Mutations in a nanobody modelled against a DUF559 domain protein

The target was a DUF559 domain-containing protein from Flavobacteriaceae, with the sequence: MRNHHILPYSPAARDLSRRLRKNPTKAEIKFWNLVKSSDLNIVLRRQMPILDYVVDFYIKEVGLAIEIDGKYHDHQFLEDATRQGRIEKLGVRFMRFSNDDVLNQPFKVLDDLKCRIDELRAT

The starting nanobody, numbered sequentially rather than by an antibody scheme, was: QVQLVESGGGLVQVGGSLRLSCVVSGSVSFVGTMGWYRQAPGKRREMVADITFTGNANYAGSVKGRFTISRDNAKKTSYLQMNNVKPEDTGVYYCRLLARPAYWGQGTQVTVSS

All structures and mutation effects here were predicted by computation, and none was measured in an experiment.

The first variant was p.Phe53Tyr, in the binder's CDR2. Phe53 lay against the target's helical Ala81 and made a backbone hydrogen bond to its Glu88. The modelled interaction stayed about the same. Tyr53 kept the backbone bond, though not the Ala81 contact, and its added hydroxyl found no partner. The starting design remained the template, the best design so far and the basis for the next variant.

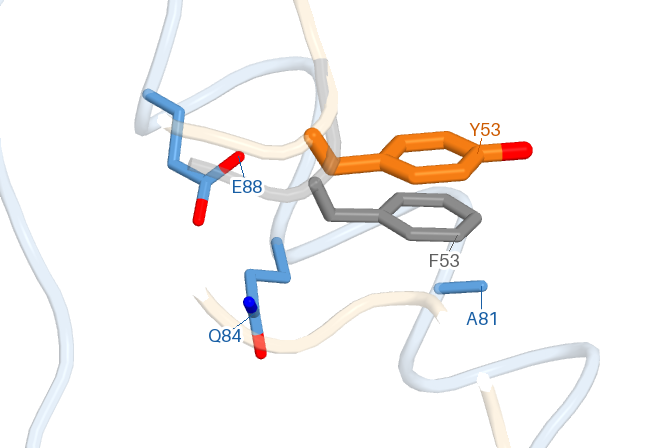
p.Phe53Tyr near the target's Ala81, Gln84 and Glu88, with the old side chain in gray, the new one in orange and target residues in blue. The close-ups each come from a single predicted structure, whose polar contacts are dashed; the text follows the consensus of the predictions, so the two can differ.

In CDR1, p.Ser29Ala replaced a serine that only grazed the target's Phe77. This made no appreciable difference to the modelled interaction. Ala29 did settle against the aromatic ring, but so small a contact probably added little, and the mutation was not kept.

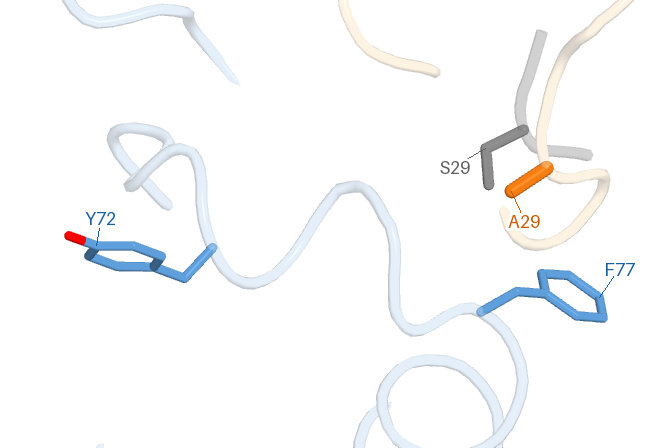
p.Ser29Ala with the target's Tyr72 and Phe77.

The mutation p.Asn58Ile changed a CDR2 residue that rested on Thr123, the target's last residue. The modelled interaction got stronger. Ile58 held on to Thr123 and also reached the target's Arg93, on a strand. Arginine has a hydrocarbon stem below its charged tip, which a nonpolar side chain probably covered better than an amide could. This variant became the template.

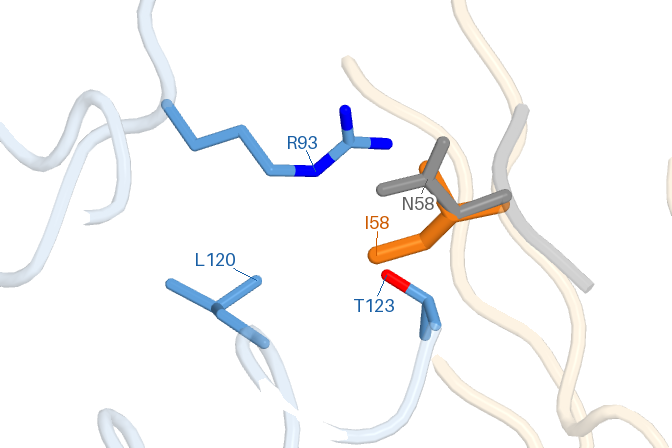
p.Asn58Ile with the target's Arg93, Leu120 and Thr123.

Two CDR3 residues changed in p.Arg96Val/p.Leu98Gly. In the template, the binder's Arg96 was only just in touch with the target's Glu119, while Leu98 leaned on the target's Arg116. Together the mutations weakened the modelled interaction. Neither Val96 nor Gly98 held a stable contact, and the nanobody shifted on the target. Shortening both side chains probably removed support along this helix, though their separate effects could not be told apart. The template was unchanged.

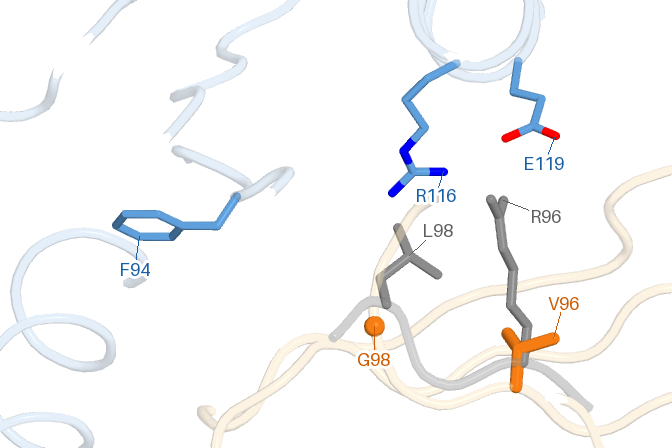
p.Arg96Val/p.Leu98Gly with the target's Phe94, Arg116 and Glu119.

Next came p.Thr54Ala in CDR2. Thr54 sat against the target's Gly85 and Lys89, and hydrogen-bonded to Glu88 through both its backbone and its side chain. A stronger modelled interaction resulted. Ala54 gave up the side-chain bond and the Lys89 contact, kept the backbone bond, and nestled against Gly85 and Glu88. A glycine leaves a shallow spot on a helix, and a lone methyl group may have let the loop fit it more comfortably. The mutation joined Ile58 in the template.

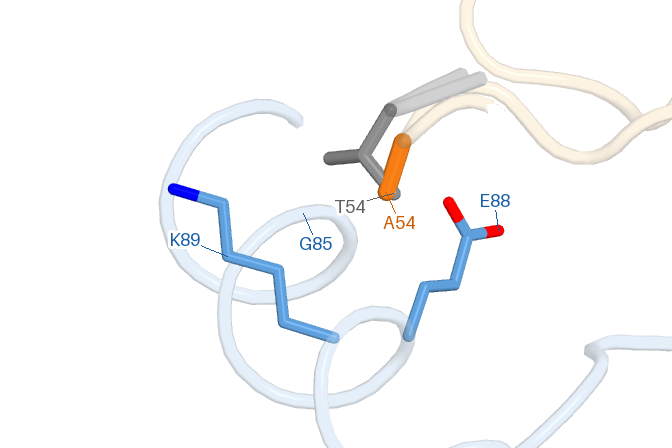
p.Thr54Ala with the target's Gly85, Glu88 and Lys89.

With p.Ile58Leu, the residue touching the target's Arg93 and Thr123 was exchanged for its isomer. The modelled interaction was essentially unchanged. Leu58 contacted Arg93 but not Thr123, which suggested that nonpolar cover for Arg93 mattered more than the exact branching. The template kept isoleucine.

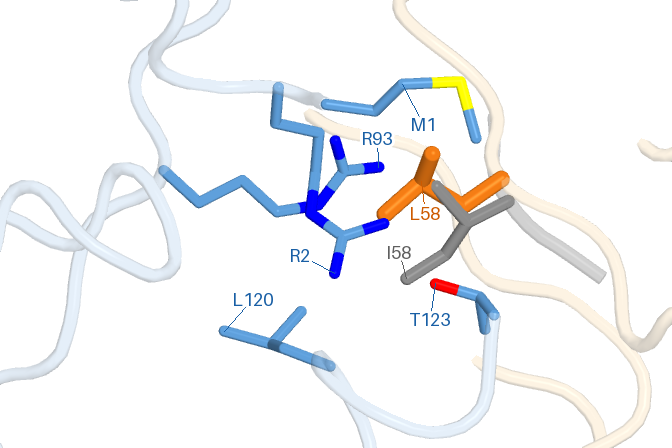
p.Ile58Leu with the target's Met1, Arg2, Arg93, Leu120 and Thr123.

The variant p.Phe53Met/p.Leu98Ser altered the CDR2 ring beside the target's Ala81 and Glu88, and the CDR3 leucine on its Arg116. The modelled interaction got weaker, and the pair was dropped. Met53 reproduced the contacts of phenylalanine, whereas Ser98 had no lasting partner. The binder's Arg96 also moved away from the like-charged Arg116. Lost packing at position 98 was a plausible cause, but a cost from methionine could not be excluded.

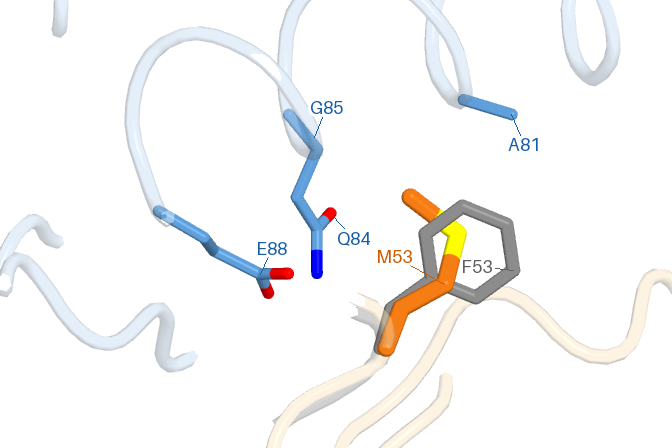
p.Phe53Met with the target's Ala81, Gln84, Gly85 and Glu88.

In p.Phe53Tyr/p.Tyr59Asn, both mutations fell in CDR2. Phe53 had its usual contacts with the target's Ala81 and Glu88, and Tyr59 merely brushed Thr123. The modelled interaction held level. Tyr53 this time kept both the Ala81 packing and the backbone bond, and Asn59 was as marginal as the tyrosine before it. Position 53 appeared to accept either aromatic ring. Neither mutation was carried forward.

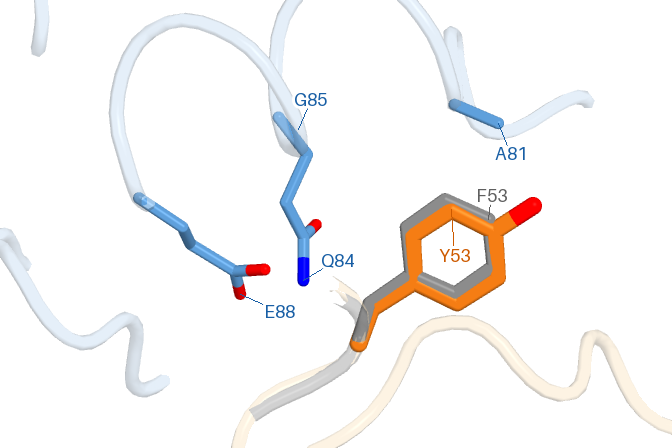
p.Phe53Tyr with the target's Ala81, Gln84, Gly85 and Glu88.

The mutation p.Ala54Asn put a larger, polar side chain where alanine had fitted against the target's Gly85 and Glu88. This weakened the modelled interaction. Asn54 retained its backbone bond and packing with Glu88, but left Gly85 and touched Lys89, with no new hydrogen bond to offset burying an amide. Since threonine had also done less well than alanine, the site seemed to prefer a very small side chain. Ala54 stayed.

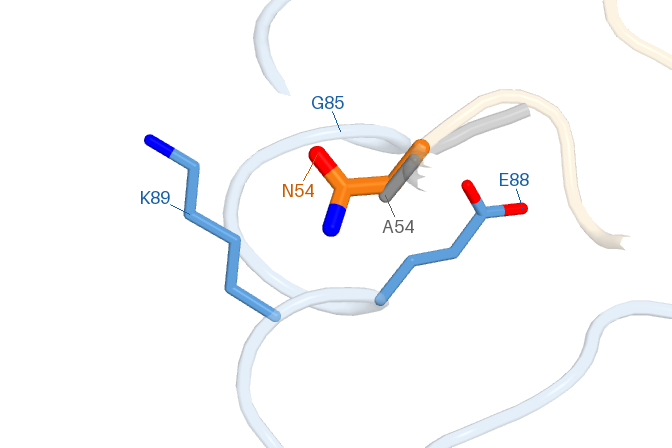
p.Ala54Asn with the target's Gly85, Glu88 and Lys89.

The pair p.Ala54Thr/p.Arg100Ile restored threonine beside the target's Gly85 and Glu88 and changed a CDR3 arginine. Arg100 had formed a salt bridge with the target's Asp69, hydrogen-bonded to that residue's backbone, and lain along the target's Arg96, Phe97 and Ser98. The modelled interaction became much weaker, so the template stood. Thr54 regained its side-chain bond to Glu88. Ile100 still covered the target's residues 96 to 98 but lost every link to Asp69. Threonine was already the poorer choice at 54, yet the size of the drop suggested that losing the charged anchor mattered too.

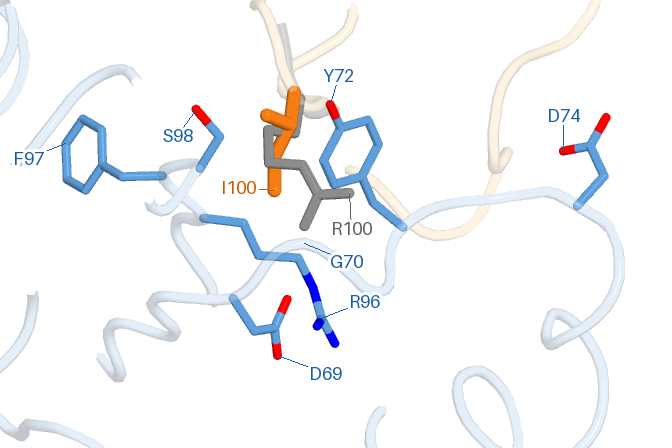
p.Arg100Ile with the target's Asp69, Gly70, Tyr72, Asp74, Arg96, Phe97 and Ser98.

In p.Phe53Ile/p.Leu98Pro, the residues replaced were again those resting on the target's Ala81 and Arg116. The modelled interaction came out weaker. Pro98 still touched Arg116, and Ile53 kept the backbone bond to Glu88 while moving from Ala81 to Gln84. CDR1 also rearranged: the binder's Val31 lost its packing on Ala81 and Gln84 and its backbone bond to Gln84, and Phe30 took over at Ala81. The missing ring may have unsettled the neighboring loop, although proline could also have strained CDR3. Both mutations were discarded.

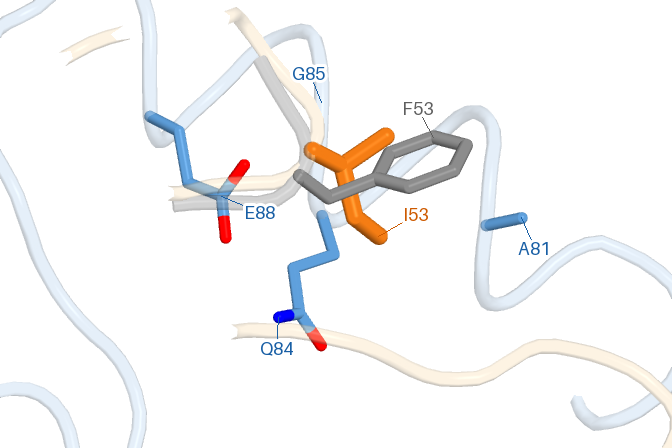
p.Phe53Ile with the target's Ala81, Gln84, Gly85 and Glu88.

On its own, p.Phe53Glu introduced an acid in place of the ring on the target's Ala81. The modelled interaction weakened, and Phe53 was retained. Glu53 made only the backbone bond to Glu88. In CDR1, Val31 lost Ala81 and its bond to Gln84, Ser29 left Phe77, and Phe30 moved onto Ala81 and Gln84. This resembled the rearrangement seen with isoleucine, suggesting that residue 53 helped position CDR1. A negative charge near the target's Glu88 was probably unfavorable as well.

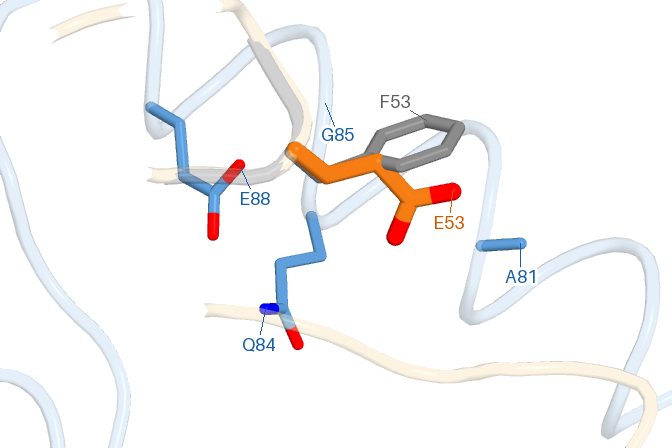
p.Phe53Glu with the target's Ala81, Gln84, Gly85 and Glu88.

The CDR1 mutation p.Ser29Asn enlarged a residue that, in this template, rested on the target's Phe77. No real change in the modelled interaction followed. Asn29 made the same contact and added no hydrogen bond. With serine, alanine and asparagine performing alike, the position looked peripheral, and serine was left in place.

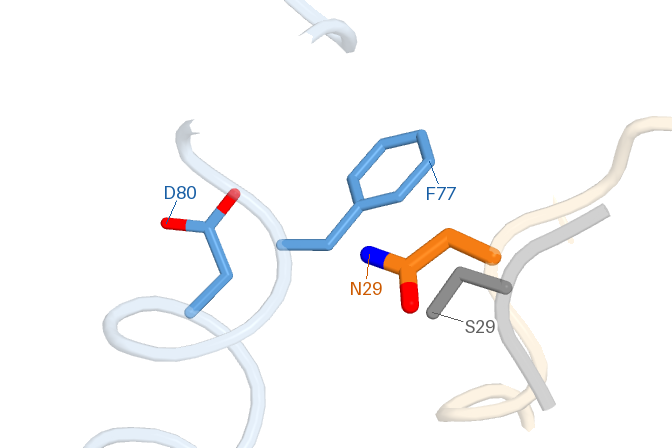
p.Ser29Asn with the target's Phe77 and Asp80.

In CDR2, p.Thr52Ser removed a methyl group from a residue lying against the target's Glu88 and Arg93. The modelled interaction was about as strong as before. Ser52 touched only Glu88, so the contact from this position to Arg93 seemed dispensable. The template kept threonine.

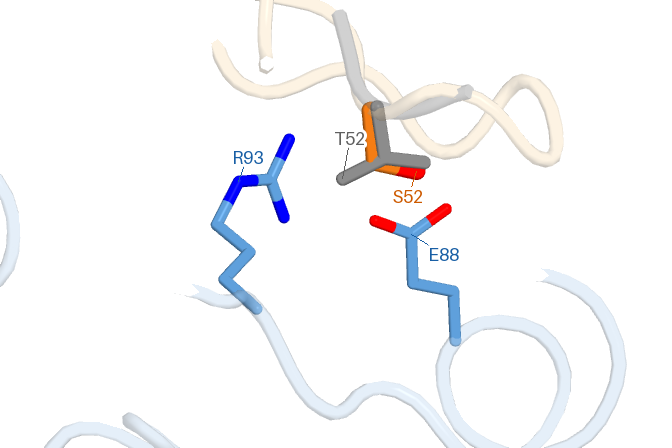
p.Thr52Ser with the target's Glu88 and Arg93.

The variant p.Asp50Pro/p.Phe53Lys changed two CDR2 residues. Asp50 had formed salt bridges with the target's Arg93 and Arg116, and Phe53 had contacted Ala81 and Glu88. The modelled interaction was far weaker, and the variant was set aside. The nanobody could not be placed reliably on the target, so no new contacts could be read. Proline removed the charge that paired with those arginines and may have distorted the binder's strand, while lysine took away the aromatic ring. Either could have contributed.

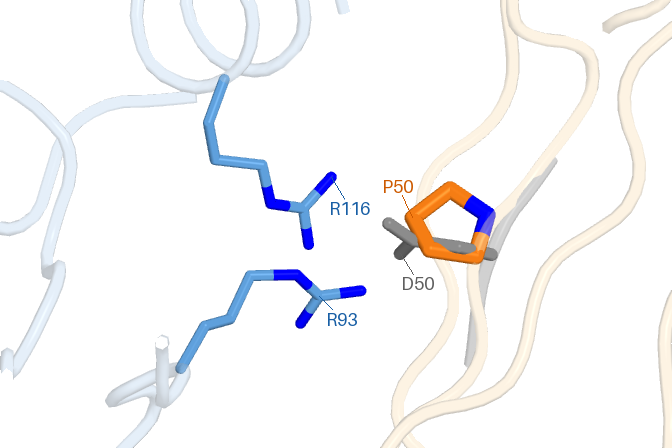
p.Asp50Pro, overlaid on the template's pose, with the target's Arg93 and Arg116.

With p.Ala54Thr/p.Arg100Ser, threonine again replaced the alanine on the target's Gly85 and Glu88, and serine replaced the arginine paired with its Asp69. The modelled interaction weakened sharply, leaving the template as it was. Thr54 behaved as before. Ser100 touched the target's Arg96 and hydrogen-bonded to the backbone of its Ser98, but lost Asp69 and Phe97. Neither a nonpolar nor a small polar residue seemed able to stand in for arginine, although both were tried only alongside Thr54.

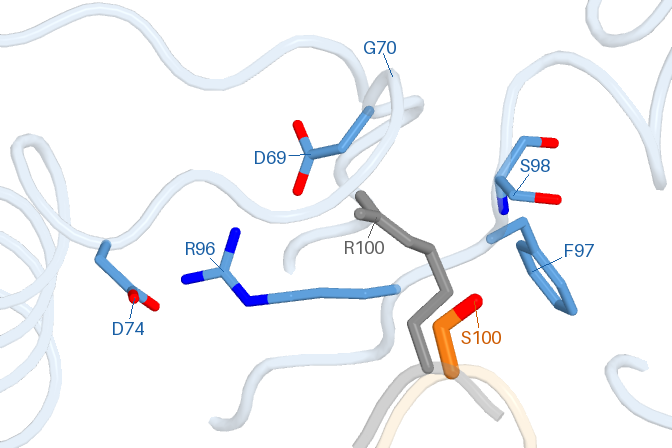
p.Arg100Ser with the target's Asp69, Gly70, Asp74, Arg96, Phe97 and Ser98.

Both mutations in p.Val31Leu/p.Thr33Ser lay in CDR1. Val31 sat on the target's Ala81 and Gln84, with a backbone bond to the latter, while Thr33 hardly reached Phe94 and Arg116. The modelled interaction grew stronger. Leu31 kept the backbone bond and spread over Phe77, Asp80 and Ala81, and Ser33 only skimmed Arg116. Elsewhere, the binder's Asp50 gained a backbone hydrogen bond with the target's Arg93, and Ser29 left Phe77. The longer leucine may have covered the helix better, and the smaller serine may have let CDR2 settle, but neither was tested alone. Both entered the template.

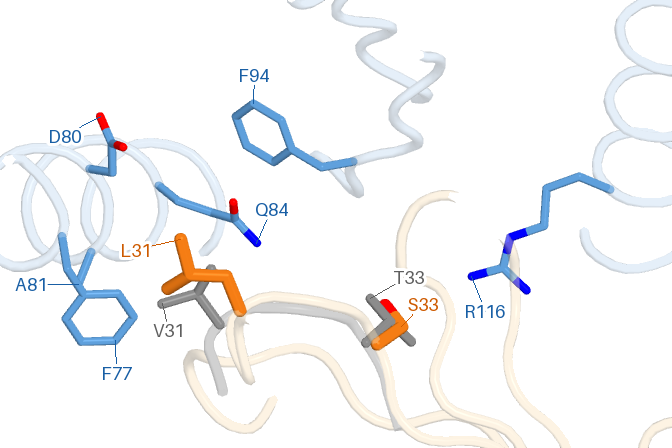
p.Val31Leu/p.Thr33Ser with the target's Phe77, Asp80, Ala81, Gln84, Phe94 and Arg116.

The CDR3 mutation p.Arg96Lys replaced an arginine that now formed a salt bridge with the target's Glu119 while lying close to the like-charged Arg116. The modelled interaction remained much the same. Lys96 scarcely reached Glu119 and was no longer near Arg116, and the binder's Arg100 lost its bond to the Asp69 backbone. Lost attraction and relieved repulsion may have roughly cancelled. The mutation was not adopted.

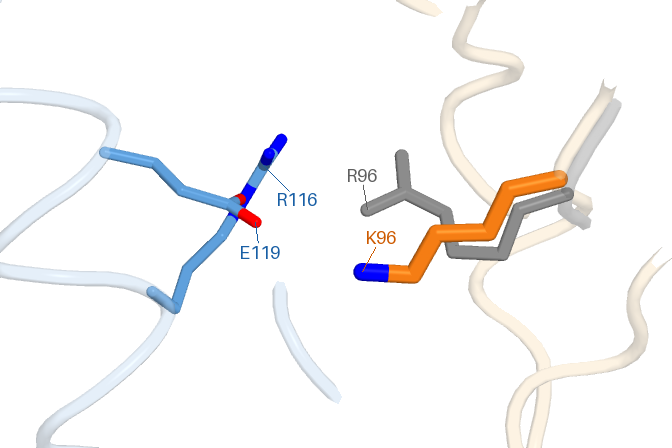
p.Arg96Lys with the target's Arg116 and Glu119.

The best design overall carried p.Val31Leu/p.Thr33Ser/p.Thr54Ala/p.Asn58Ile. Its modelled interaction was far stronger than that of the starting nanobody, and its interface was predicted with confidence. Its sequence was: QVQLVESGGGLVQVGGSLRLSCVVSGSVSFLGSMGWYRQAPGKRREMVADITFAGNAIYAGSVKGRFTISRDNAKKTSYLQMNNVKPEDTGVYYCRLLARPAYWGQGTQVTVSS

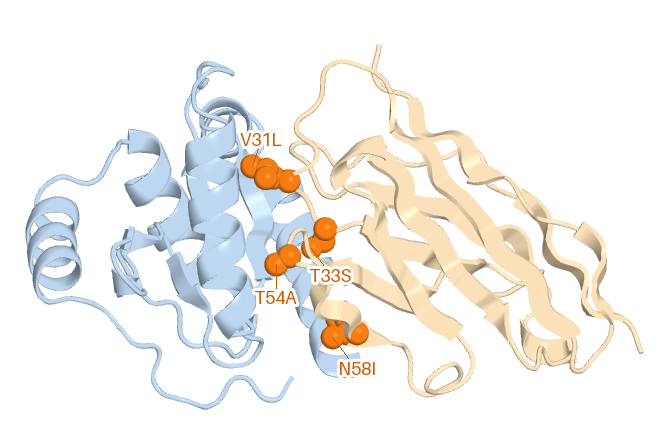
The whole final complex, with the target in pale blue, the binder in pale orange and the side chains that differ from the start as orange spheres.

Against this target, the predictions favored close nonpolar packing around a set of charged anchors. Along the target's helix from Phe77 to Glu88, they favored leucine at binder position 31, introduced together with Ser33, an aromatic ring at 53, and a small alanine at 54 opposite Gly85. The backbones of binder residues 31, 53 and 54 supplied hydrogen bonds to Gln84 and Glu88, supported by Asn56 at Glu88 and Arg93. Isoleucine or leucine at 58 suited the target's Arg93.

The favored designs also kept Asp50 against the target's Arg93 and Arg116, Arg100 against its Asp69, and Leu98 on its Arg116, though the evidence for each came from paired mutations. The target's Glu119 was met by the binder's Arg96, for which lysine served about as well, and by the untested framework residues Tyr37 and Met47. Binder positions 29, 52 and 59 tolerated the substitutions tried. The predictions argued against an acid at 53 and larger polar residues at 54 and, less directly, against shortening residue 98 or removing the charges at 50 and 100.